# A nanobody against a putative Se/S carrier protein-like domain

Let's begin with an arginine. It sits on a helix of our target, a putative Se/S carrier protein-like domain-containing protein from Bacillota, and the starting nanobody meets it with a cluster of acidic side chains. None of these binders has been made or assayed, so every structure and binding effect is a prediction.

Here is the target: MSSILAVFRSRAQTLDYVMRLKSNGINAAAVSTPREANVGCGLSAKIGTYDLARARNVLAYCNRSAFVGFFRVENNCGRTYVYPV

And here is the starting nanobody: EVQLLESGGGEVQPGGSLRLSCAASGFTFSDYFMSWYRQAPGKQREWVSVIDDEGTTAYAESVKGRFTISRDNAKNTLYLQMSSLRAEDTAVYYCAKSKEIGSLDPDYWGQGTLVTVKP

Backbone model:
Amino acid sequence: MSSILAVFRSRAQTLDYVMRLKSNGINAAAVSTPREANVGCGLSAKIGTYDLARARNVLAYCNRSAFVGFFRVENNCGRTYVYPV
Amino acid sequence: EVQLLESGGGEVQPGGSLRLSCAASGFTFSDYFMSWYRQAPGKQREWVSVIDDEGTTAYAESVKGRFTISRDNAKNTLYLQMSSLRAEDTAVYYCAKSKEIGSLDPDYWGQGTLVTVKP
Repeated sequence: MSSILAVFRSRAQTLDYVMRLKSNGINAAAVSTPREANVGCGLSAKIGTYDLARARNVLAYCNRSAFVGFFRVENNCGRTYVYPV
Repeated sequence: EVQLLESGGGEVQPGGSLRLSCAASGFTFSDYFMSWYRQAPGKQREWVSVIDDEGTTAYAESVKGRFTISRDNAKNTLYLQMSSLRAEDTAVYYCAKSKEIGSLDPDYWGQGTLVTVKP
């Protein structure tokens, strides 16, 4: 299973971003940041891989001063892999 | 049984203020993200504000700087302080409970409270 996380160092920026994504019709959720990401504030925006391009566009309208990056999360052979995209 | 009861709505002139309250019962209030939504006549219900279990808030762009969401976990009550009200804020305002702990997706809302801002 594969998904995209947008990671911030701020819970407020994370919540604002998730709600902005949802208002733009993107299926987004606030989730616990995986420890494999090794950064952030504990809360991240989860989006589908098909929505990445739209999600990047939405970010331009948000406060992104604490934004770390977009990451792909993959589960393979019982392990979770997180890498920047 | 989950119950959410909004109050505090009424008529106000442009530039005025109102404070909405939402009394919650039937769940552990402090564990859940809580939100305000509103629905103007003939329009879809739209998100207004959210407060998470730690007190972190977010607002729709149309209300930033004018509305303040807050919660009192001891009283199981959610609030929306509305200031600098405009005609376009006229709507039925709904308190909403997230469907599960940590979720931003609501699954219960109250009957709503009407806010009318005279043109």

We number sequentially along each chain, without an antibody scheme. That arginine is R11, and it forms salt bridges with D52, D53 and E54 in the binder's CDR2. Nearby, target L15, V18, M19 and A30 make a hydrophobic patch under L104 of CDR3. Binder residues E61, K64 and D105 pair with target R20, D16 and K22, respectively. We compare each variant with the baseline, the best design up to that point.

## F33K/A58S

We start with F33K in CDR1 and A58S in CDR2, and the result is a large predicted loss. In the baseline, F33 grazes target R11 and L15, while A58 rests against L15. The variant has no reliable modelled pose. Both swaps put polar groups near a leucine, and the lysine may also repel R11, but we cannot separate their effects.

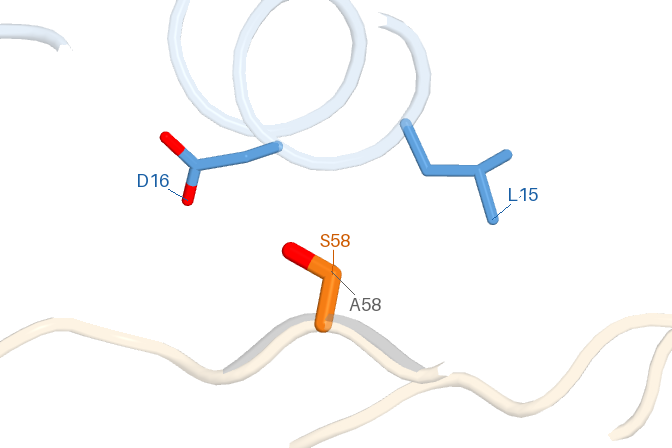
A58S, with the variant laid onto the baseline pose: old side chain gray, new one orange, and target L15 and D16 blue. Each close-up shows one of several predicted models, with close polar atoms joined by dashes; the text follows the consensus of the predictions, so the two can differ.

## T56S

T56S, in CDR2, is predicted to bind more tightly. Threonine lies against target R11, A12 and L15. Serine, a methyl group smaller, keeps R11 and A12 but releases L15, which binder F33 now contacts more fully. Perhaps removing the branch lets the neighbors settle around that leucine. This becomes our baseline.

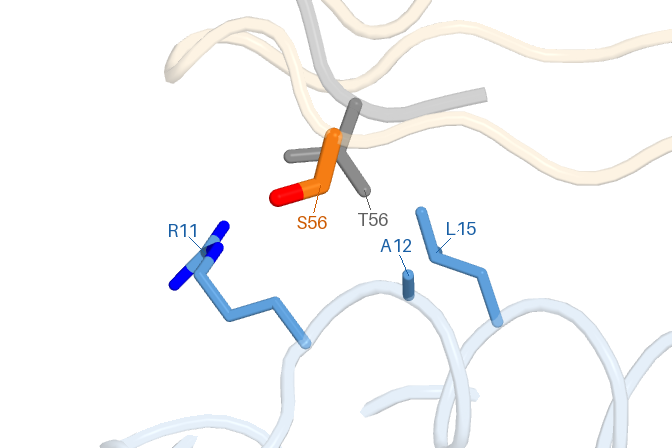
T56S beside target R11, A12 and L15.

## E54Q/T57A

The CDR2 pair E54Q/T57A gives a predicted gain. Glutamine still leans on target R11 but gives up the salt bridge, and position 57 only brushes target A12 and L15 before and after. With D52 and D53 already pairing with the arginine, another acid may be dispensable, though either swap could account for the gain. We carry both forward.

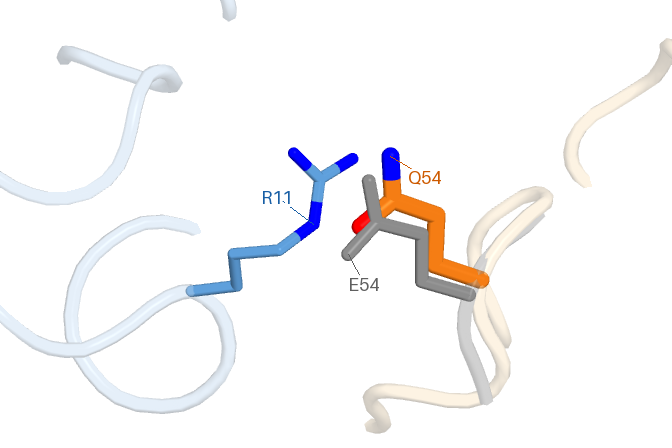
E54Q beside target R11.

## S56F/L104Y

With S56F in CDR2 and L104Y in CDR3, the nanobody is predicted to bind far more weakly. Baseline S56 touches target R11, and L104 nestles among L15, V18, M19 and A30. With the aromatic rings, no dependable pose emerges. Tyrosine may be too bulky for that patch, although the phenylalanine could contribute too.

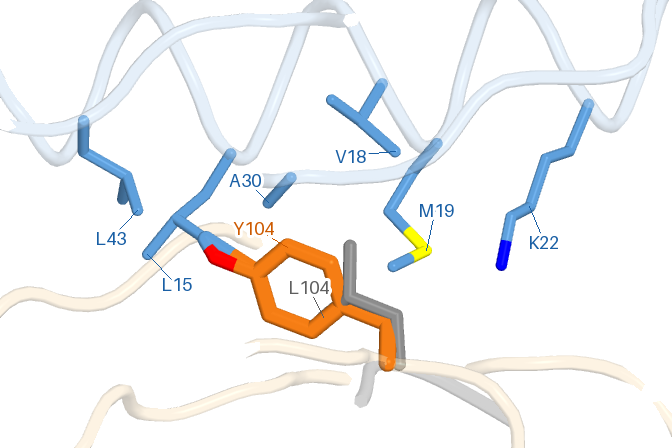
L104Y with target L15, V18, M19, K22, A30 and L43.

## G102Q

G102Q, in CDR3, is predicted to stabilize the complex. Glycine, having no side chain, scarcely reaches target A30. Glutamine extends to the target's strands, hydrogen bonding with S32 and lying against L43. That added reach plausibly explains the gain, and Q102 joins the baseline.

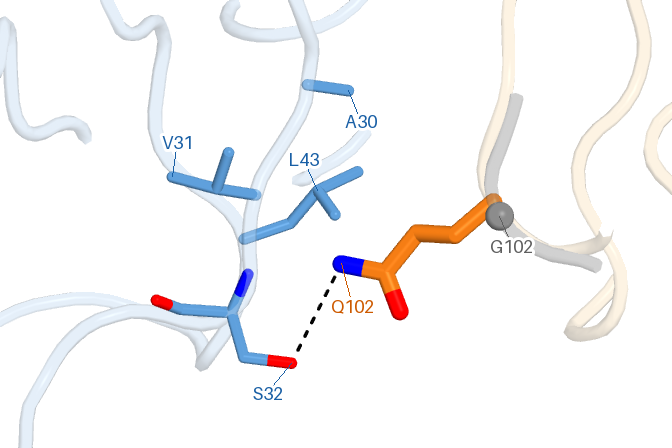
G102Q with target A30, V31, S32 and L43.

## D52Y

Back in CDR2, D52Y brings a large predicted loss. Aspartate does two jobs here, pairing with target R11 and touching L15. Tyrosine removes the charge and demands much more room, and either could explain why this variant cannot be placed with confidence.

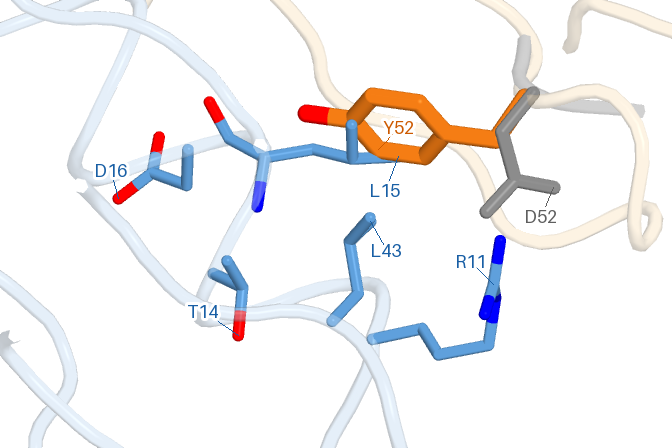
D52Y laid onto the baseline pose, with target R11, T14, L15, D16 and L43.

## A57T/D105I

A57T in CDR2 with D105I in CDR3 is predicted to destabilize the complex severely. Position 57 keeps its glancing contact with target A12 and L15. At 105, however, the salt bridge to target K22 disappears, and isoleucine finds no lasting partner. The broken charge pair is the likelier cause, though this variant does not isolate it.

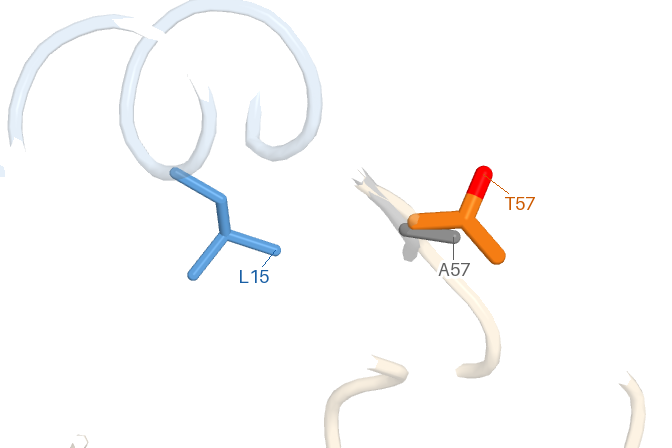
A57T beside target L15.

## D52I/L104V

Now take D52I in CDR2 with L104V in CDR3: predicted binding is much weaker. I52 still touches target R11 and L15 but cannot form a salt bridge, and binder Q54 and S56 lose contact with R11. The shorter valine retains only M19 from the hydrophobic patch. Binder V50 picks up L15, apparently too little to compensate for the disruption in both loops.

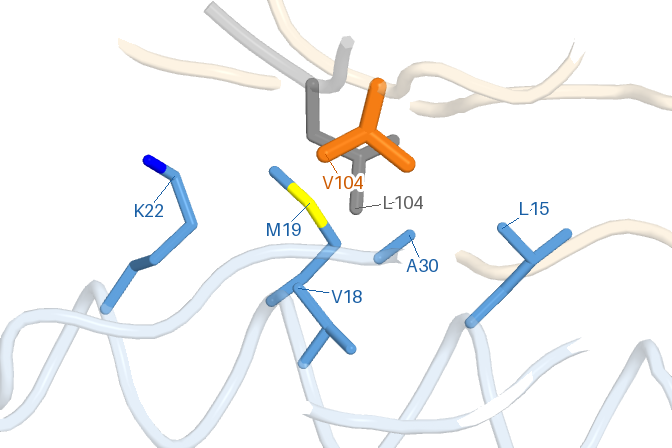
L104V with target L15, V18, M19, K22 and A30.

## S98G

S98G, in CDR3, yields a predicted gain. Neither serine nor glycine holds a contact with the target, so the contacts do not explain it. Glycine might let the loop adopt a more suitable backbone shape, but that is conjecture. We keep G98.

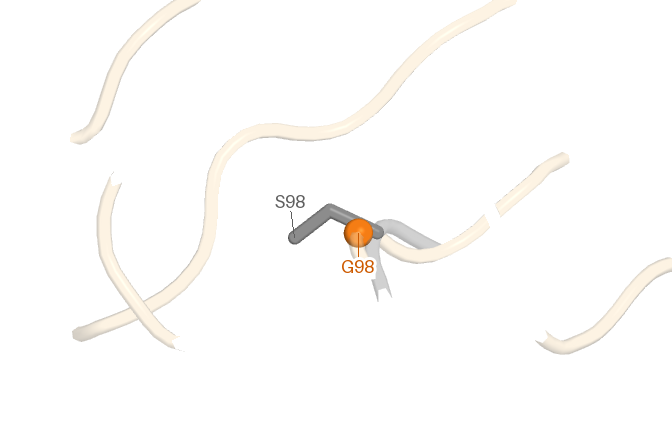
S98G, with no target residue near enough to draw.

## S56T/A57T

Restoring the CDR2 threonines, S56T/A57T, is predicted to weaken binding. T56 regains target A12 and L15, while T57 drifts out of steady contact. Elsewhere, binder F33 loses target L15 and L43, although Q102 picks up L43. This echoes T56S: a branched residue at 56 may gain its contacts at the phenylalanine's expense. We stay with S56 and A57.

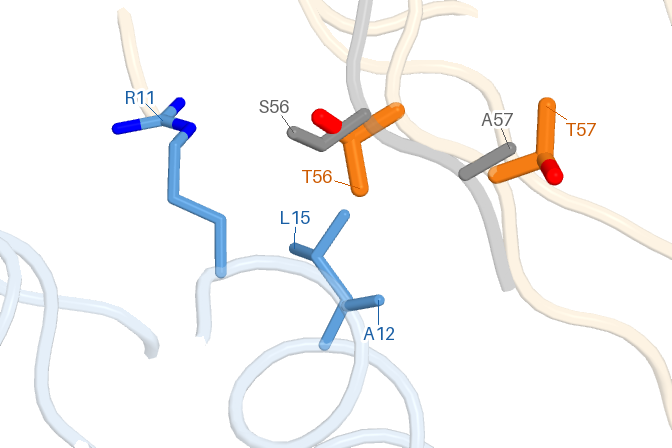
S56T and A57T with target R11, A12 and L15.

## S56Y

S56Y leaves predicted binding essentially unchanged. Tyrosine rests against target R11, just as serine does. So this CDR2 position can hold a large ring, which suggests that threonine's drawback is its shape more than its size. The baseline keeps serine.

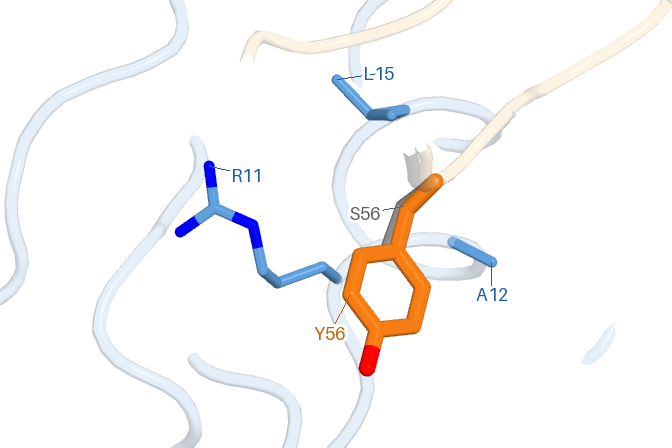
S56Y with target R11, A12 and L15.

## A58Y/Q102F

Combining A58Y in CDR2 with Q102F in CDR3 produces a large predicted loss. In the baseline, A58 sits against target L15 and D16, and Q102 hydrogen bonds to S32. The variant has no trustworthy pose. Tyrosine may crowd the helix, and phenylalanine's side chain cannot make that hydrogen bond, so both are suspects.

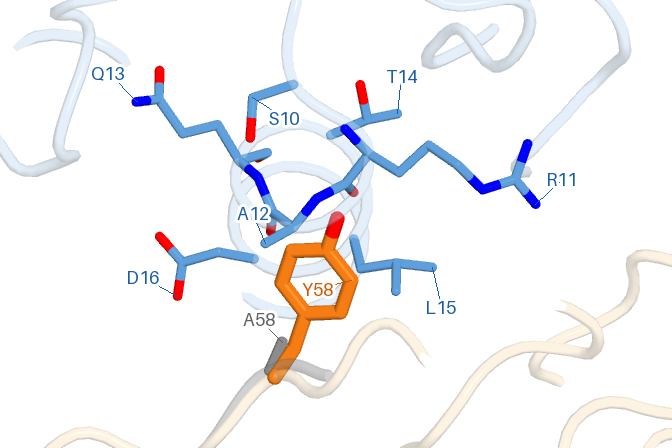
A58Y laid onto the baseline pose, with target residues S10 through D16.

## D53E/L104I

D53E in CDR2 and L104I in CDR3 are together predicted to destabilize the complex. Glutamate preserves the salt bridge to target R11. Isoleucine keeps L15, V18 and M19 but loses A30. That hints at a poorer fit in the patch, without clearing the longer acid.

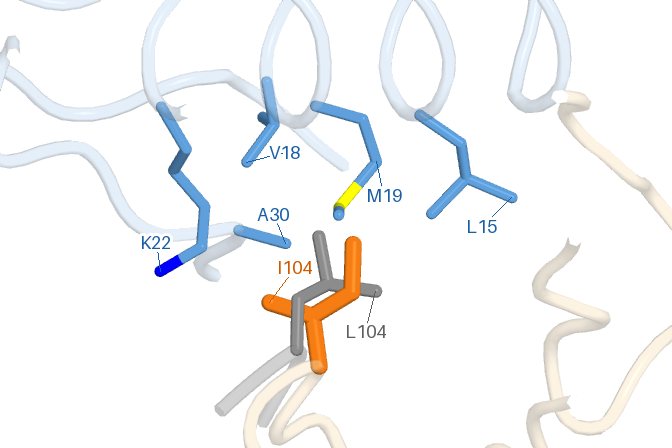
L104I with target L15, V18, M19, K22 and A30.

## V50D

The CDR2 variant V50D is predicted to bind far more weakly. Valine only skims target L15 and M19, yet with aspartate no convincing pose remains. The likely cost is stripping water from a charge beside those nonpolar side chains. Even a light contact can impose a chemical requirement.

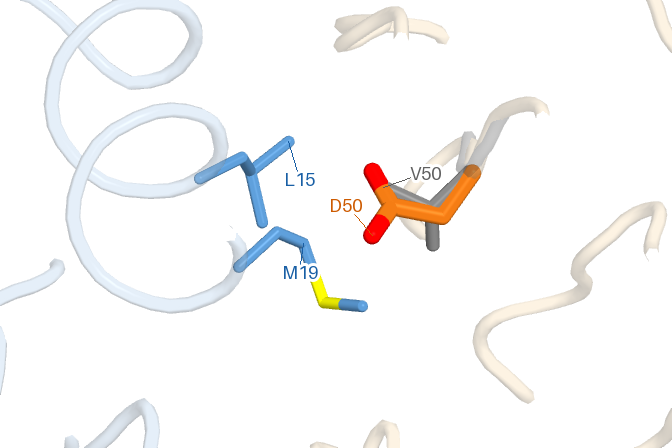
V50D laid onto the baseline pose, with target L15 and M19.

## A58K

For A58K, also in CDR2, the predicted loss is large. Alanine fits against target L15 and D16. You might expect lysine to pair with that aspartate, but the modelled binder finds no reliable position. There is probably too little room for a long, charged side chain so close to the helix.

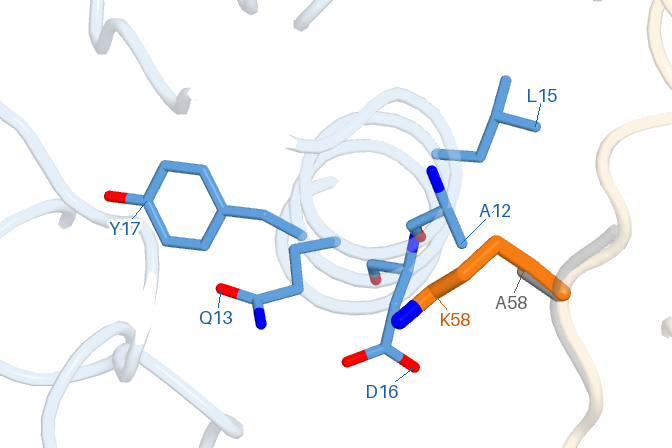
A58K laid onto the baseline pose, with target A12, Q13, L15, D16 and Y17.

## Q54E/Q102L

Q54E in CDR2 with Q102L in CDR3 makes little difference to predicted binding. E54 recovers its salt bridge with target R11, while L102 trades the S32 hydrogen bond for packing against V31 and S32. The swaps may each be neutral, or they may cancel. Both glutamines stay.

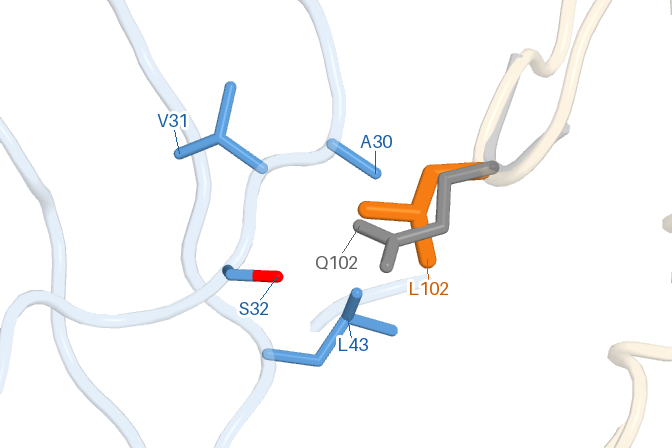
Q102L with target A30, V31, S32 and L43.

## L104I

On its own, L104I gives a predicted loss. This time isoleucine reaches the same target residues as leucine, namely L15, V18, M19 and A30, so the contact partners offer no explanation. Isoleucine branches closer to the backbone and may fill the space beneath CDR3 less snugly. We keep leucine.

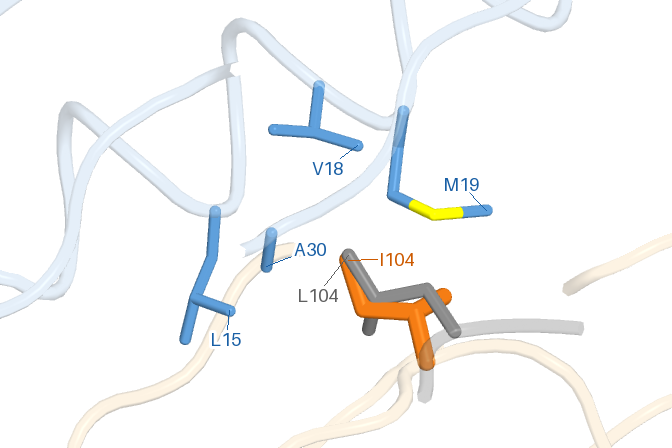
L104I with target L15, V18, M19 and A30.

## E54Q/T56S/T57A/S98G/G102Q

These five swaps give the best design of the series, predicted to bind much more tightly than the start and modelled with a confident interface.

Here is its sequence: EVQLLESGGGEVQPGGSLRLSCAASGFTFSDYFMSWYRQAPGKQREWVSVIDDQGSAAYAESVKGRFTISRDNAKNTLYLQMSSLRAEDTAVYYCAKGKEIQSLDPDYWGQGTLVTVKP

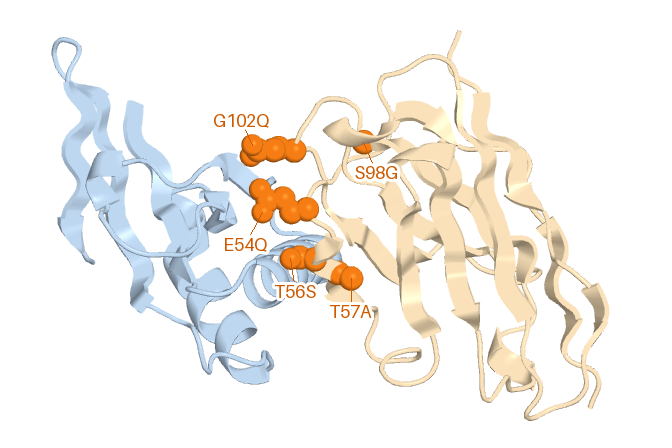
The final complex, with the target pale blue, the binder pale orange and the side chains that differ from the start as orange spheres.

So what does this target want? At R11, the predictions favor aspartates at binder positions 52 and 53, with no need for another acid at 54. At the hydrophobic patch they favor leucine at 104, even over its isomer, supported by nonpolar F33, W47 and V50 and a small alanine at 58. They also favor keeping D105 opposite target K22. The framework salt bridges from E61 and K64 persist, though no variant probes them.

Around that core, the predictions favor a side chain at 102 that reaches target S32, glycine at 98, and serine at 56, where tyrosine does about as well. They argue against tyrosine at 52, aspartate at 50, lysine at 58 and threonine at 56. Above all, they favor answering the target's charges while keeping the surface over L15 and M19 nonpolar and closely fitted.